The target was the bacterial S23 ribosomal protein, or possibly one domain of it.

Target sequence: MAFDAAMRIFEMSKAFPPEERYSLTDQIRRSSRSVAANVAEAWRKRRYDAAFVQRLSHSEAEAAETQVWLEFAVKCGYLDRDQARELYTTYDHILGKLVHMINNPEPWLLLGPNSTNKSS

Starting minibinder: MPRRLSKEELEREARVILRMYEDWSAFDDEEFSEEDEEIFAAVFAALRDYARERGWTDEELREVFNEVFGPHEEEARRILEALQ

Structure prediction before any mutation:
Amino acid sequence: MAFDAAMRIFEMSKAFPPEERYSLTDQIRRSSRSVAANVAEAWRKRRYDAAFVQRLSHSEAEAAETQVWLEFAVKCGYLDRDQARELYTTYDHILGKLVHMINNPEPWLLLGPNSTNKSS
Amino acid sequence: MPRRLSKEELEREARVILRMYEDWSAFDDEEFSEEDEEIFAAVFAALRDYARERGWTDEELREVFNEVFGPHEEEARRILEALQ
Repeated sequence: MAFDAAMRIFEMSKAFPPEERYSLTDQIRRSSRSVAANVAEAWRKRRYDAAFVQRLSHSEAEAAETQVWLEFAVKCGYLDRDQARELYTTYDHILGKLVHMINNPEPWLLLGPNSTNKSS
Repeated sequence: MPRRLSKEELEREARVILRMYEDWSAFDDEEFSEEDEEIFAAVFAALRDYARERGWTDEELREVFNEVFGPHEEEARRILEALQ
């Protein structure tokens, strides 16, 4: 059974006020899961460097959005700063990895060979 | 309908994912977080879906994936299994 980042965020959200719990939790879960979804989509679109980089850039934006929501929760007093810092740092590492791939996309691309995997 | 995917093409796709895994494992933080594992589970699921679209059964995929990932870390195999 693989661990789920969204499950960690869900457990943390139990400290939120009830009315904020559903809304803020939903935003964080959506953005955190979008990080993974956008990397998977980037992989599927590796034939074109622009599409690959664009999709990774979306993943980067979603990781940064997750950090924004964590900061919001801390500043509103919903989360202890130390609890949120671990996840914040995790997404900081993910951002660094994504930026590295965005700046050096060539190893991951299906350059030049063709689009036979997709052409008719 | 896209044409059927050859075994060589599928192995190539799998090797790109393996390279991503290796690069991410070596990047500043050598230990994968739960979030890293979720990302690679999604990427492996995308490969499985891609192969299914191109005429491969799950049993056939398992054989090809074992050839590509079998000499690699237990974690890569576990991620693939978690996609079931």

Nothing here was measured in a laboratory: the structures and the outcomes were all computed.

We begin with V16L+A82L, which the modeled complex suggested tightened binding relative to the starting design. Val16, in the binder's first helix, had rested against the target's Arg46 and Trp108. The longer leucine met the target's Trp43 instead, and the binder's Met20 now reached that ring too. Position 82, in the fourth helix, made no lasting contact with the target as either alanine or leucine. Better hydrophobic cover for Trp43 was a plausible explanation, although the two replacements were never separated. Both were carried forward in the running best.

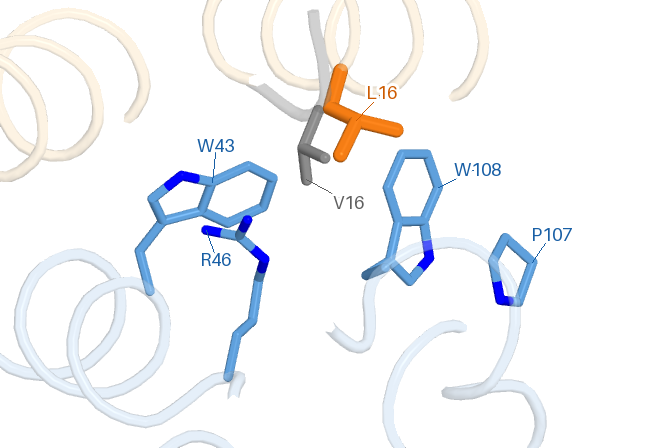
V16L near the target's Trp43, Arg46 and Trp108, with the old side chain in gray, the new one in orange and target residues in blue. Here and below, any dashes link polar atoms that lie close in one sampled model; the text counts only contacts that most of the models share.

Judged against the running best, E13W+I17E conferred greatly diminished predicted binding. In the binder's first helix, Glu13 had formed a salt bridge with the target's Arg46, while Ile17 lay against the target's Trp43. The binder now adopted a different pose, in which its Trp13 had no consistent partner and its Glu17 took over the salt bridge and hydrogen-bonded to Trp43. Moving the acid one turn along the helix apparently could not stand in for the original arrangement, and the pair was dropped.

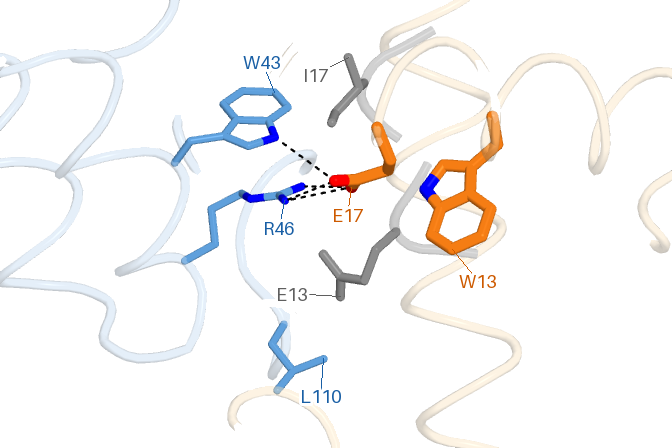
E13W+I17E beside the target's Trp43, Arg46 and Leu110.

Under E35R, predicted affinity went down. Glu35, in the binder's second helix, had hydrogen-bonded to the backbone of the target's Ala5 and touched its Thr90 and Ile94, despite sitting near the like charge of its Asp4. Arginine removed that repulsion and lay along Thr90 and Tyr91, but gave up the hydrogen bond and the Ile94 contact. Those interactions seemed to be worth more than relief from one awkward charge, and the glutamate stayed.

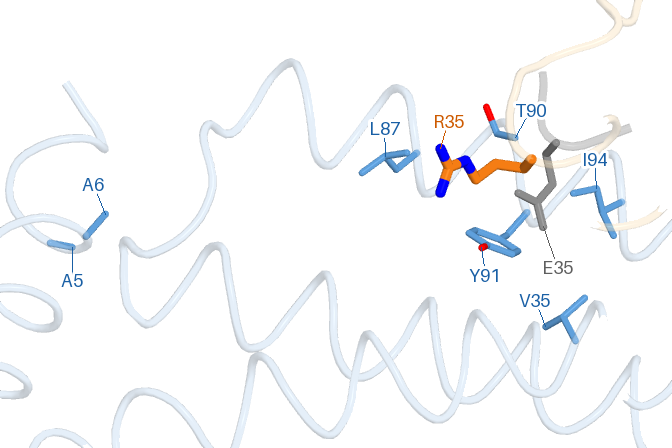
E35R among the target's Ala5, Thr90, Tyr91 and Ile94.

Next came E34Q, which, the modeled complex suggested, left binding about the same as in the running best. The binder's Glu34, also in the second helix, had leaned on Ala2 and Phe3 at the start of the target chain. Glutamine kept both contacts and added one with the target's Asp4. Since the two side chains have nearly the same shape, the negative charge looked dispensable here. The replacement was not adopted.

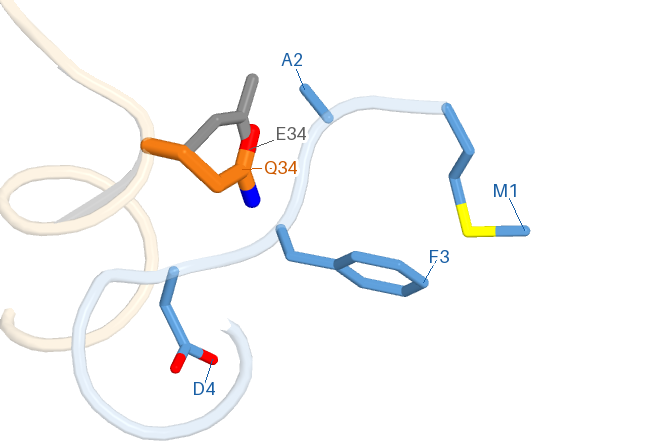
E34Q next to the target's Ala2, Phe3 and Asp4.

Compared with the running best, E13R sharply weakened predicted binding. It put a positive charge where the binder's glutamate had paired with the target's Arg46, and the binder could no longer be placed with confidence. Exchanging attraction for repulsion was a natural explanation, though losing the salt bridge might have been enough by itself. Glu13 was retained.

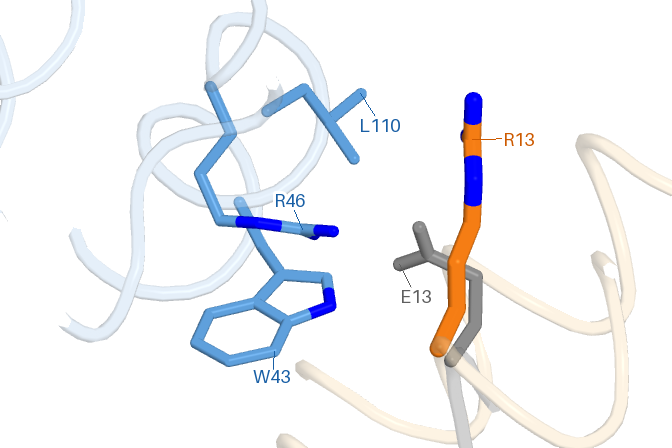
E13R overlaid on the earlier design's pose, near the target's Trp43 and Arg46.

With E34K, computed affinity fell steeply. The binder's lysine still touched the target's Ala2 but lost the contact with Phe3 that both glutamate and glutamine had made. One lost contact hardly explained so large a drop. Since a neutral amide had been tolerated, the positive charge may have been unwelcome, and the lysine was discarded.

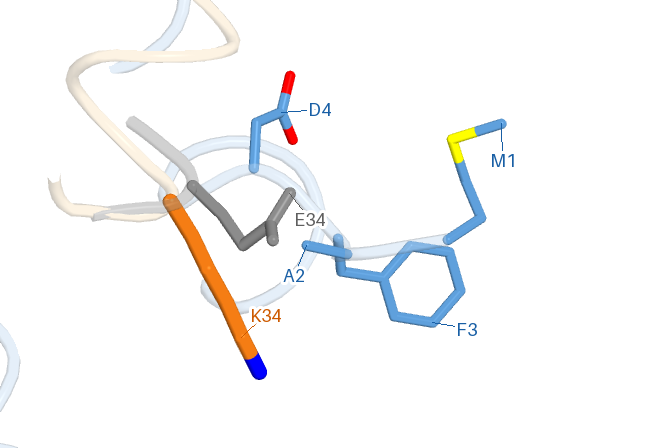
E34K beside the target's Ala2, Phe3 and Asp4.

For E13A+D49N, the prediction pointed to much looser binding than in the running best. Alanine removed the binder's salt bridge to the target's Arg46, while asparagine neutralized a second-helix aspartate that had only grazed the target's Arg44. No reliable pose emerged. Position 13 was the likelier cause, given its more definite interaction, but this round could not divide the blame. Neither replacement was kept.

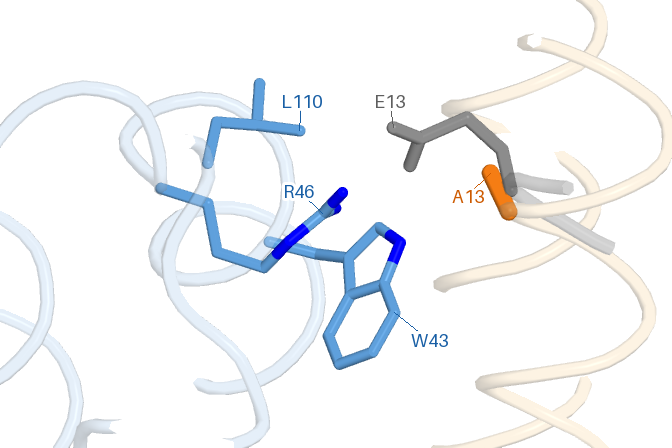
E13A superimposed on the earlier design's pose, with the target's Trp43, Arg46 and Leu110.

Set against the running best, E34Y gave diminished predicted binding, though the loss was smaller than with lysine. The binder's tyrosine touched the target's Ala2 but not Phe3, and Glu30, in a binder loop, came away from the target's His93. A bulky ring may fit this edge less well than the slimmer glutamate or glutamine. Glu34 stayed in place.

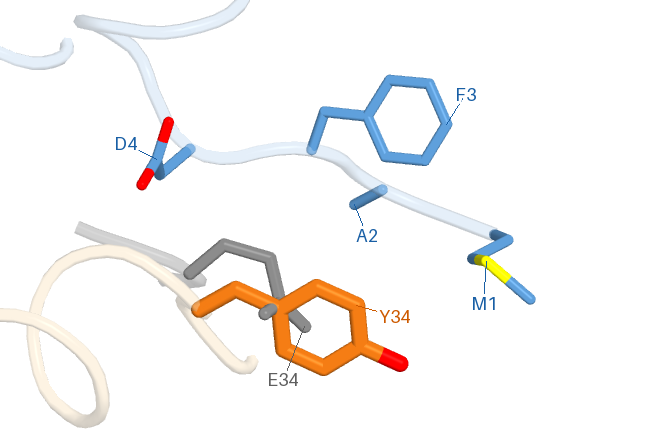
E34Y near the target's Ala2, Phe3 and Asp4.

Under R78E, expected affinity dropped a long way. Position 78 lay in the binder's fourth helix, and neither arginine nor glutamate there made any persistent contact with the target, so the contacts offered no explanation. Reversing a charge on an already acidic binder might disturb its fold or its overall electrostatics, but that was conjecture. The replacement was rejected.

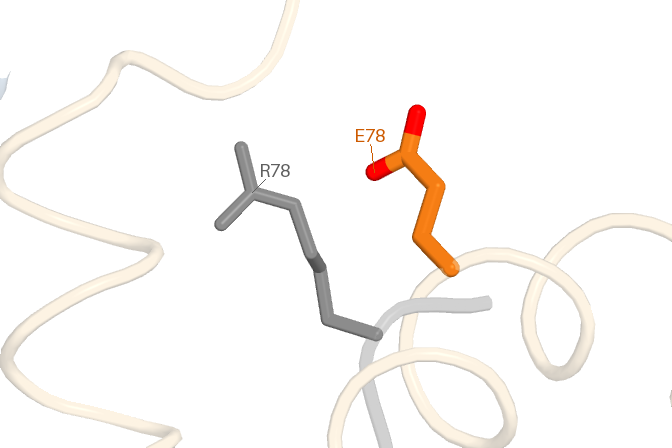
R78E with the old binder laid onto the new pose and no target residue close enough to draw.

The model suggested that E35D loosened binding severely relative to the running best, and it gave no trustworthy pose. Aspartate preserved the charge of the binder's Glu35 but was one carbon shorter. It may have been unable to reach the backbone of the target's Ala5, or its Thr90 and Ile94, while still being repelled by its Asp4. Together with the arginine result, this suggested that both reach and chemistry mattered, and glutamate remained.

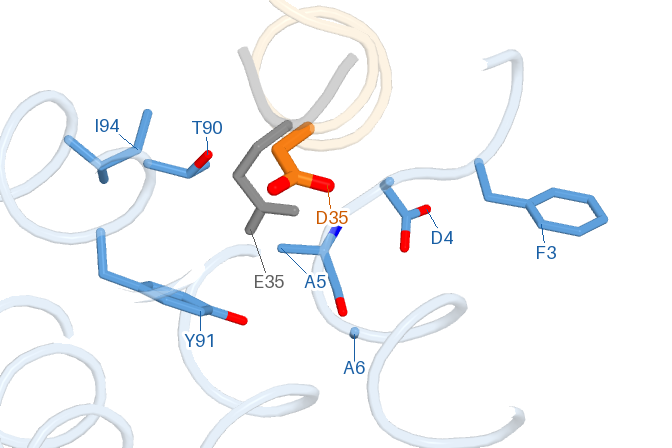
E35D placed on the earlier design's pose, among the target's Asp4, Ala5, Thr90 and Ile94.

Measured against the running best in the calculations, E13L conferred far poorer predicted binding. Leucine offered a hydrophobic surface near the target's Trp43, but nothing to pair with the charge of its Arg46, and the binder's placement became uncertain. Because leucine brought no positive charge, the result implicated the missing salt bridge itself. It was not carried forward.

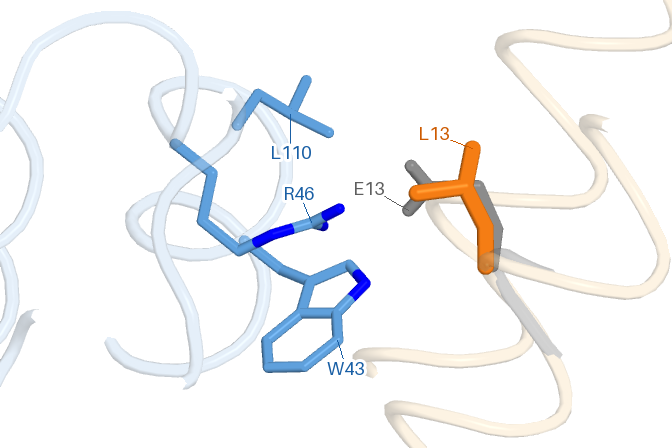
E13L overlaid on the earlier design's pose, facing the target's Trp43, Arg46 and Leu110.

With M20Y+E35N, predicted affinity went far down, and no dependable pose was found. The binder's Met20 had nestled among the target's Trp43, Met101 and Trp108, where a flexible side chain might fit better than a rigid ring. Asparagine both shortened and neutralized the binder's Glu35, which had bonded to the backbone of the target's Ala5. Either replacement could have done the damage, and both were abandoned.

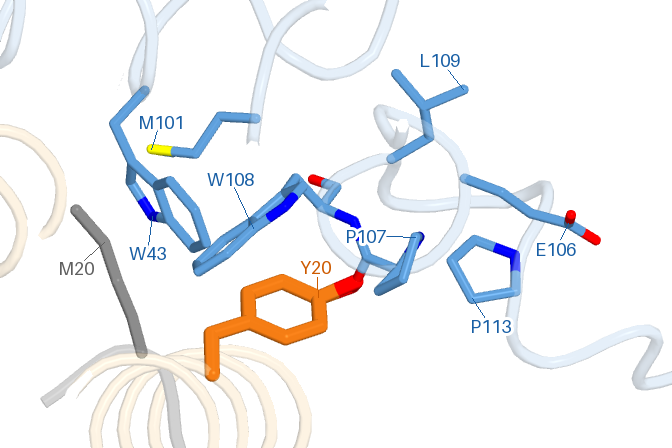
M20Y surrounded by the target's Trp43, Met101, Pro107 and Trp108.

The modeled complex for R19L+E30H indicated much weaker binding than the running best. In the binder, Arg19 of the first helix had lain against the target's Trp108, and Glu30 of the following loop against the target's His93. The variant had no convincing pose in which to trace new contacts. Arginine suits an aromatic neighbor because it offers a long chain and a flat, charged tip, which leucine cannot match. Still, the histidine could also have been responsible, and the pair was set aside.

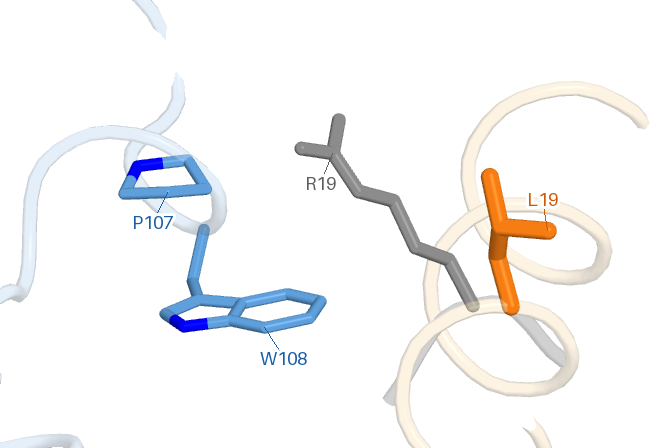
R19L laid onto the earlier design's pose, beside the target's Pro107 and Trp108.

Relative to the running best, R19W+A46Q brought a large loss of predicted binding and left the pose unresolved. Tryptophan replaced the binder arginine that had touched the target's Trp108. Glutamine enlarged Ala46, in the binder's second helix, which had sat close against the target's Ala40 and Arg44. Crowding at either site was possible, but neither replacement was tested alone. The running best stood.

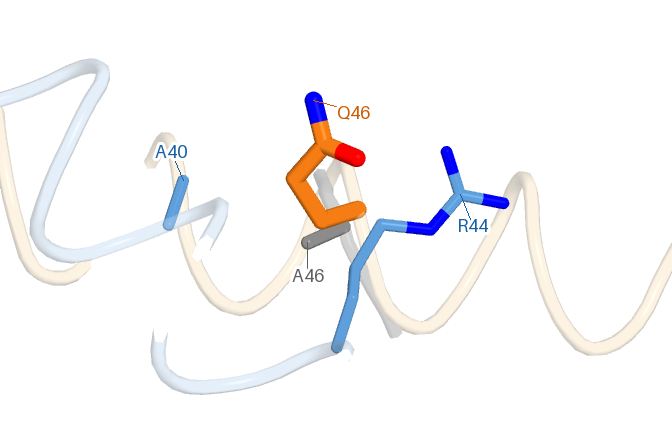
A46Q superimposed on the earlier design's pose, against the target's Ala40 and Arg44.

Under E38K+V43N, computed affinity declined sharply, again without a credible pose. Both positions lay in the binder's second helix. Glu38 had been next to the target's Asp4, so lysine might have eased a repulsion. Val43 had pressed against the target's Val39 and Trp43, a nonpolar surface where asparagine would struggle to satisfy its hydrogen-bonding groups. That cost may have outweighed any benefit, though the lysine could have been harmful too. Both were dropped.

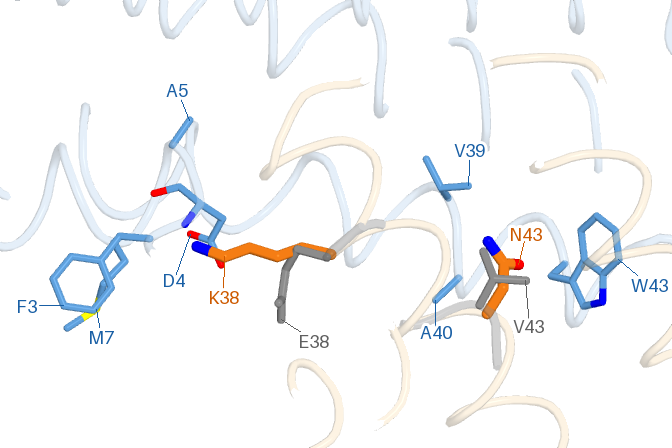
E38K+V43N placed on the earlier design's pose, near the target's Asp4, Val39 and Trp43.

The modeled complex suggested that D36E tightened binding compared with the running best. Asp36, in the binder's second helix, had formed a salt bridge with the target's Lys97. Glutamate kept that bridge and, with its extra carbon, also touched the target's Ile94. Nearby, the binder's Asp28 gained its own bridge to Lys97. The binder's Glu35 left the target's Asp4 and gave up its hydrogen bond to Ala5, pairing instead with Arg8 and touching Tyr91. The longer acid apparently let this whole region settle into better charge pairing, and the variant became the running best.

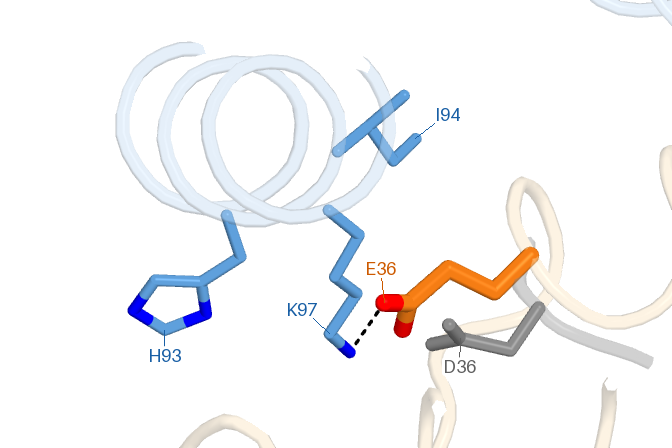
D36E alongside the target's His93, Ile94 and Lys97.

Judged against this new running best, S25I+A76L conferred essentially no change in predicted binding. The positions lay in the binder's first and fourth helices, and neither engaged the target consistently before or after. Elsewhere, the binder's Glu38 gained a hydrogen bond to the backbone of the target's Ala6, while its Leu16 lost touch with the target's Trp108. Extra hydrophobic bulk away from the interface seemed to offer nothing, and the pair was not kept.

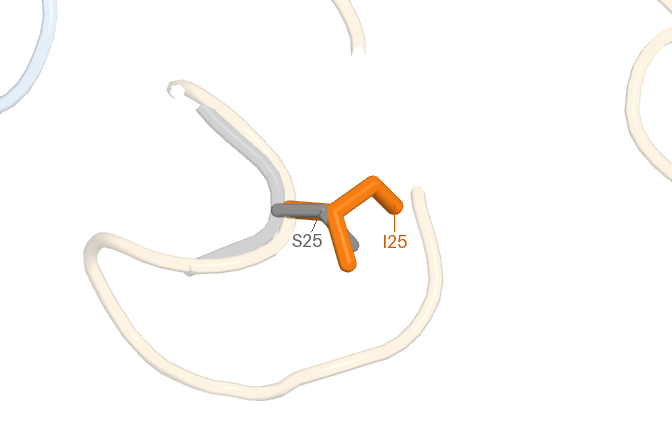
S25I, with no target residue near enough to be drawn.

With E13T, predicted affinity fell heavily, and the binder could not be positioned reliably. Threonine was polar but short and uncharged, so it could not reproduce the salt bridge from the binder's Glu13 to the target's Arg46. The loss of that bridge was the feature shared by every variant at this position. The replacement was declined.

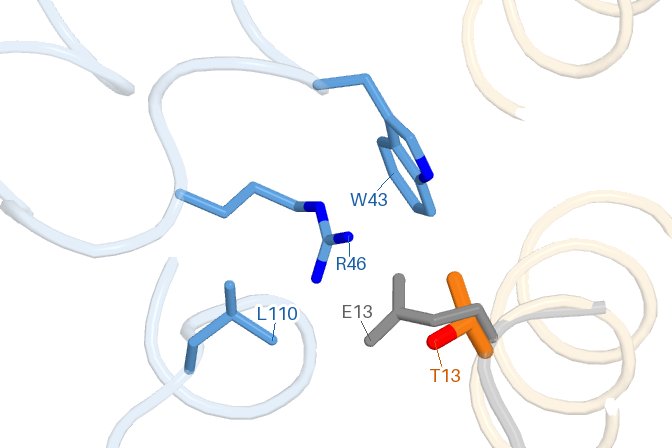
E13T overlaid on the earlier design's pose, near the target's Trp43, Arg46 and Leu110.

The best design overall therefore carried V16L+A82L+D36E. It had a confidently modeled interface and was predicted to bind better than the starting design.

Final sequence: MPRRLSKEELEREARLILRMYEDWSAFDDEEFSEEEEEIFAAVFAALRDYARERGWTDEELREVFNEVFGPHEEEARRILELLQ

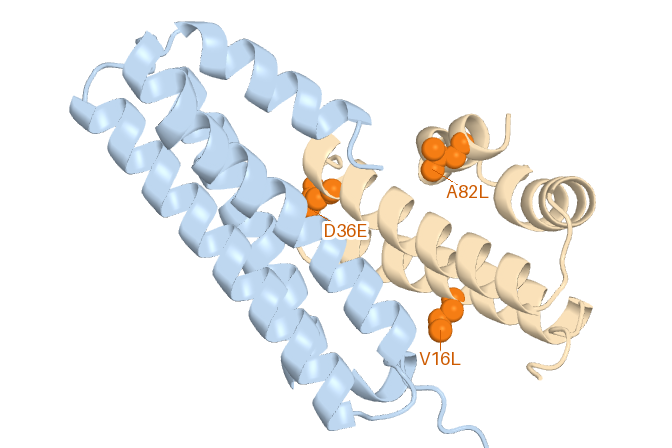
The whole final complex, with the target in pale blue, the binder in pale orange and the side chains that differ from the start as orange spheres.

So what did this target want? The predictions favored a hydrophobic center flanked by well-placed acids. The binder's Leu16, Ile17, Met20 and Val43 covered the target's Trp43, while Leu16, Arg19 and Met20 met its Trp108. The binder's Trp24 and Phe27 lay around the target's Lys97, and its Ile39 touched the target's Ala36, Val39 and Ile94, although those three binder positions were never varied.

Among the acids, the predictions most consistently favored glutamate at binder position 13, facing the target's Arg46. They also preferred glutamate to aspartate at position 35, near the target's Arg8, and at position 36, against its Lys97 and Ile94. Binder position 34 accepted glutamate or glutamine when tested, before D36E brought Glu34 into a salt bridge with Arg8.

The predictions argued against removing the acid at 13, shortening or reversing it at 35, and putting lysine or tyrosine at 34. More tentatively, because the replacements came in pairs, they disfavored polar side chains at 17 and 43, extra bulk at 20 and 46, and giving up Arg19. They also favored keeping the binder's Arg78, a reminder that a residue can matter without touching the target.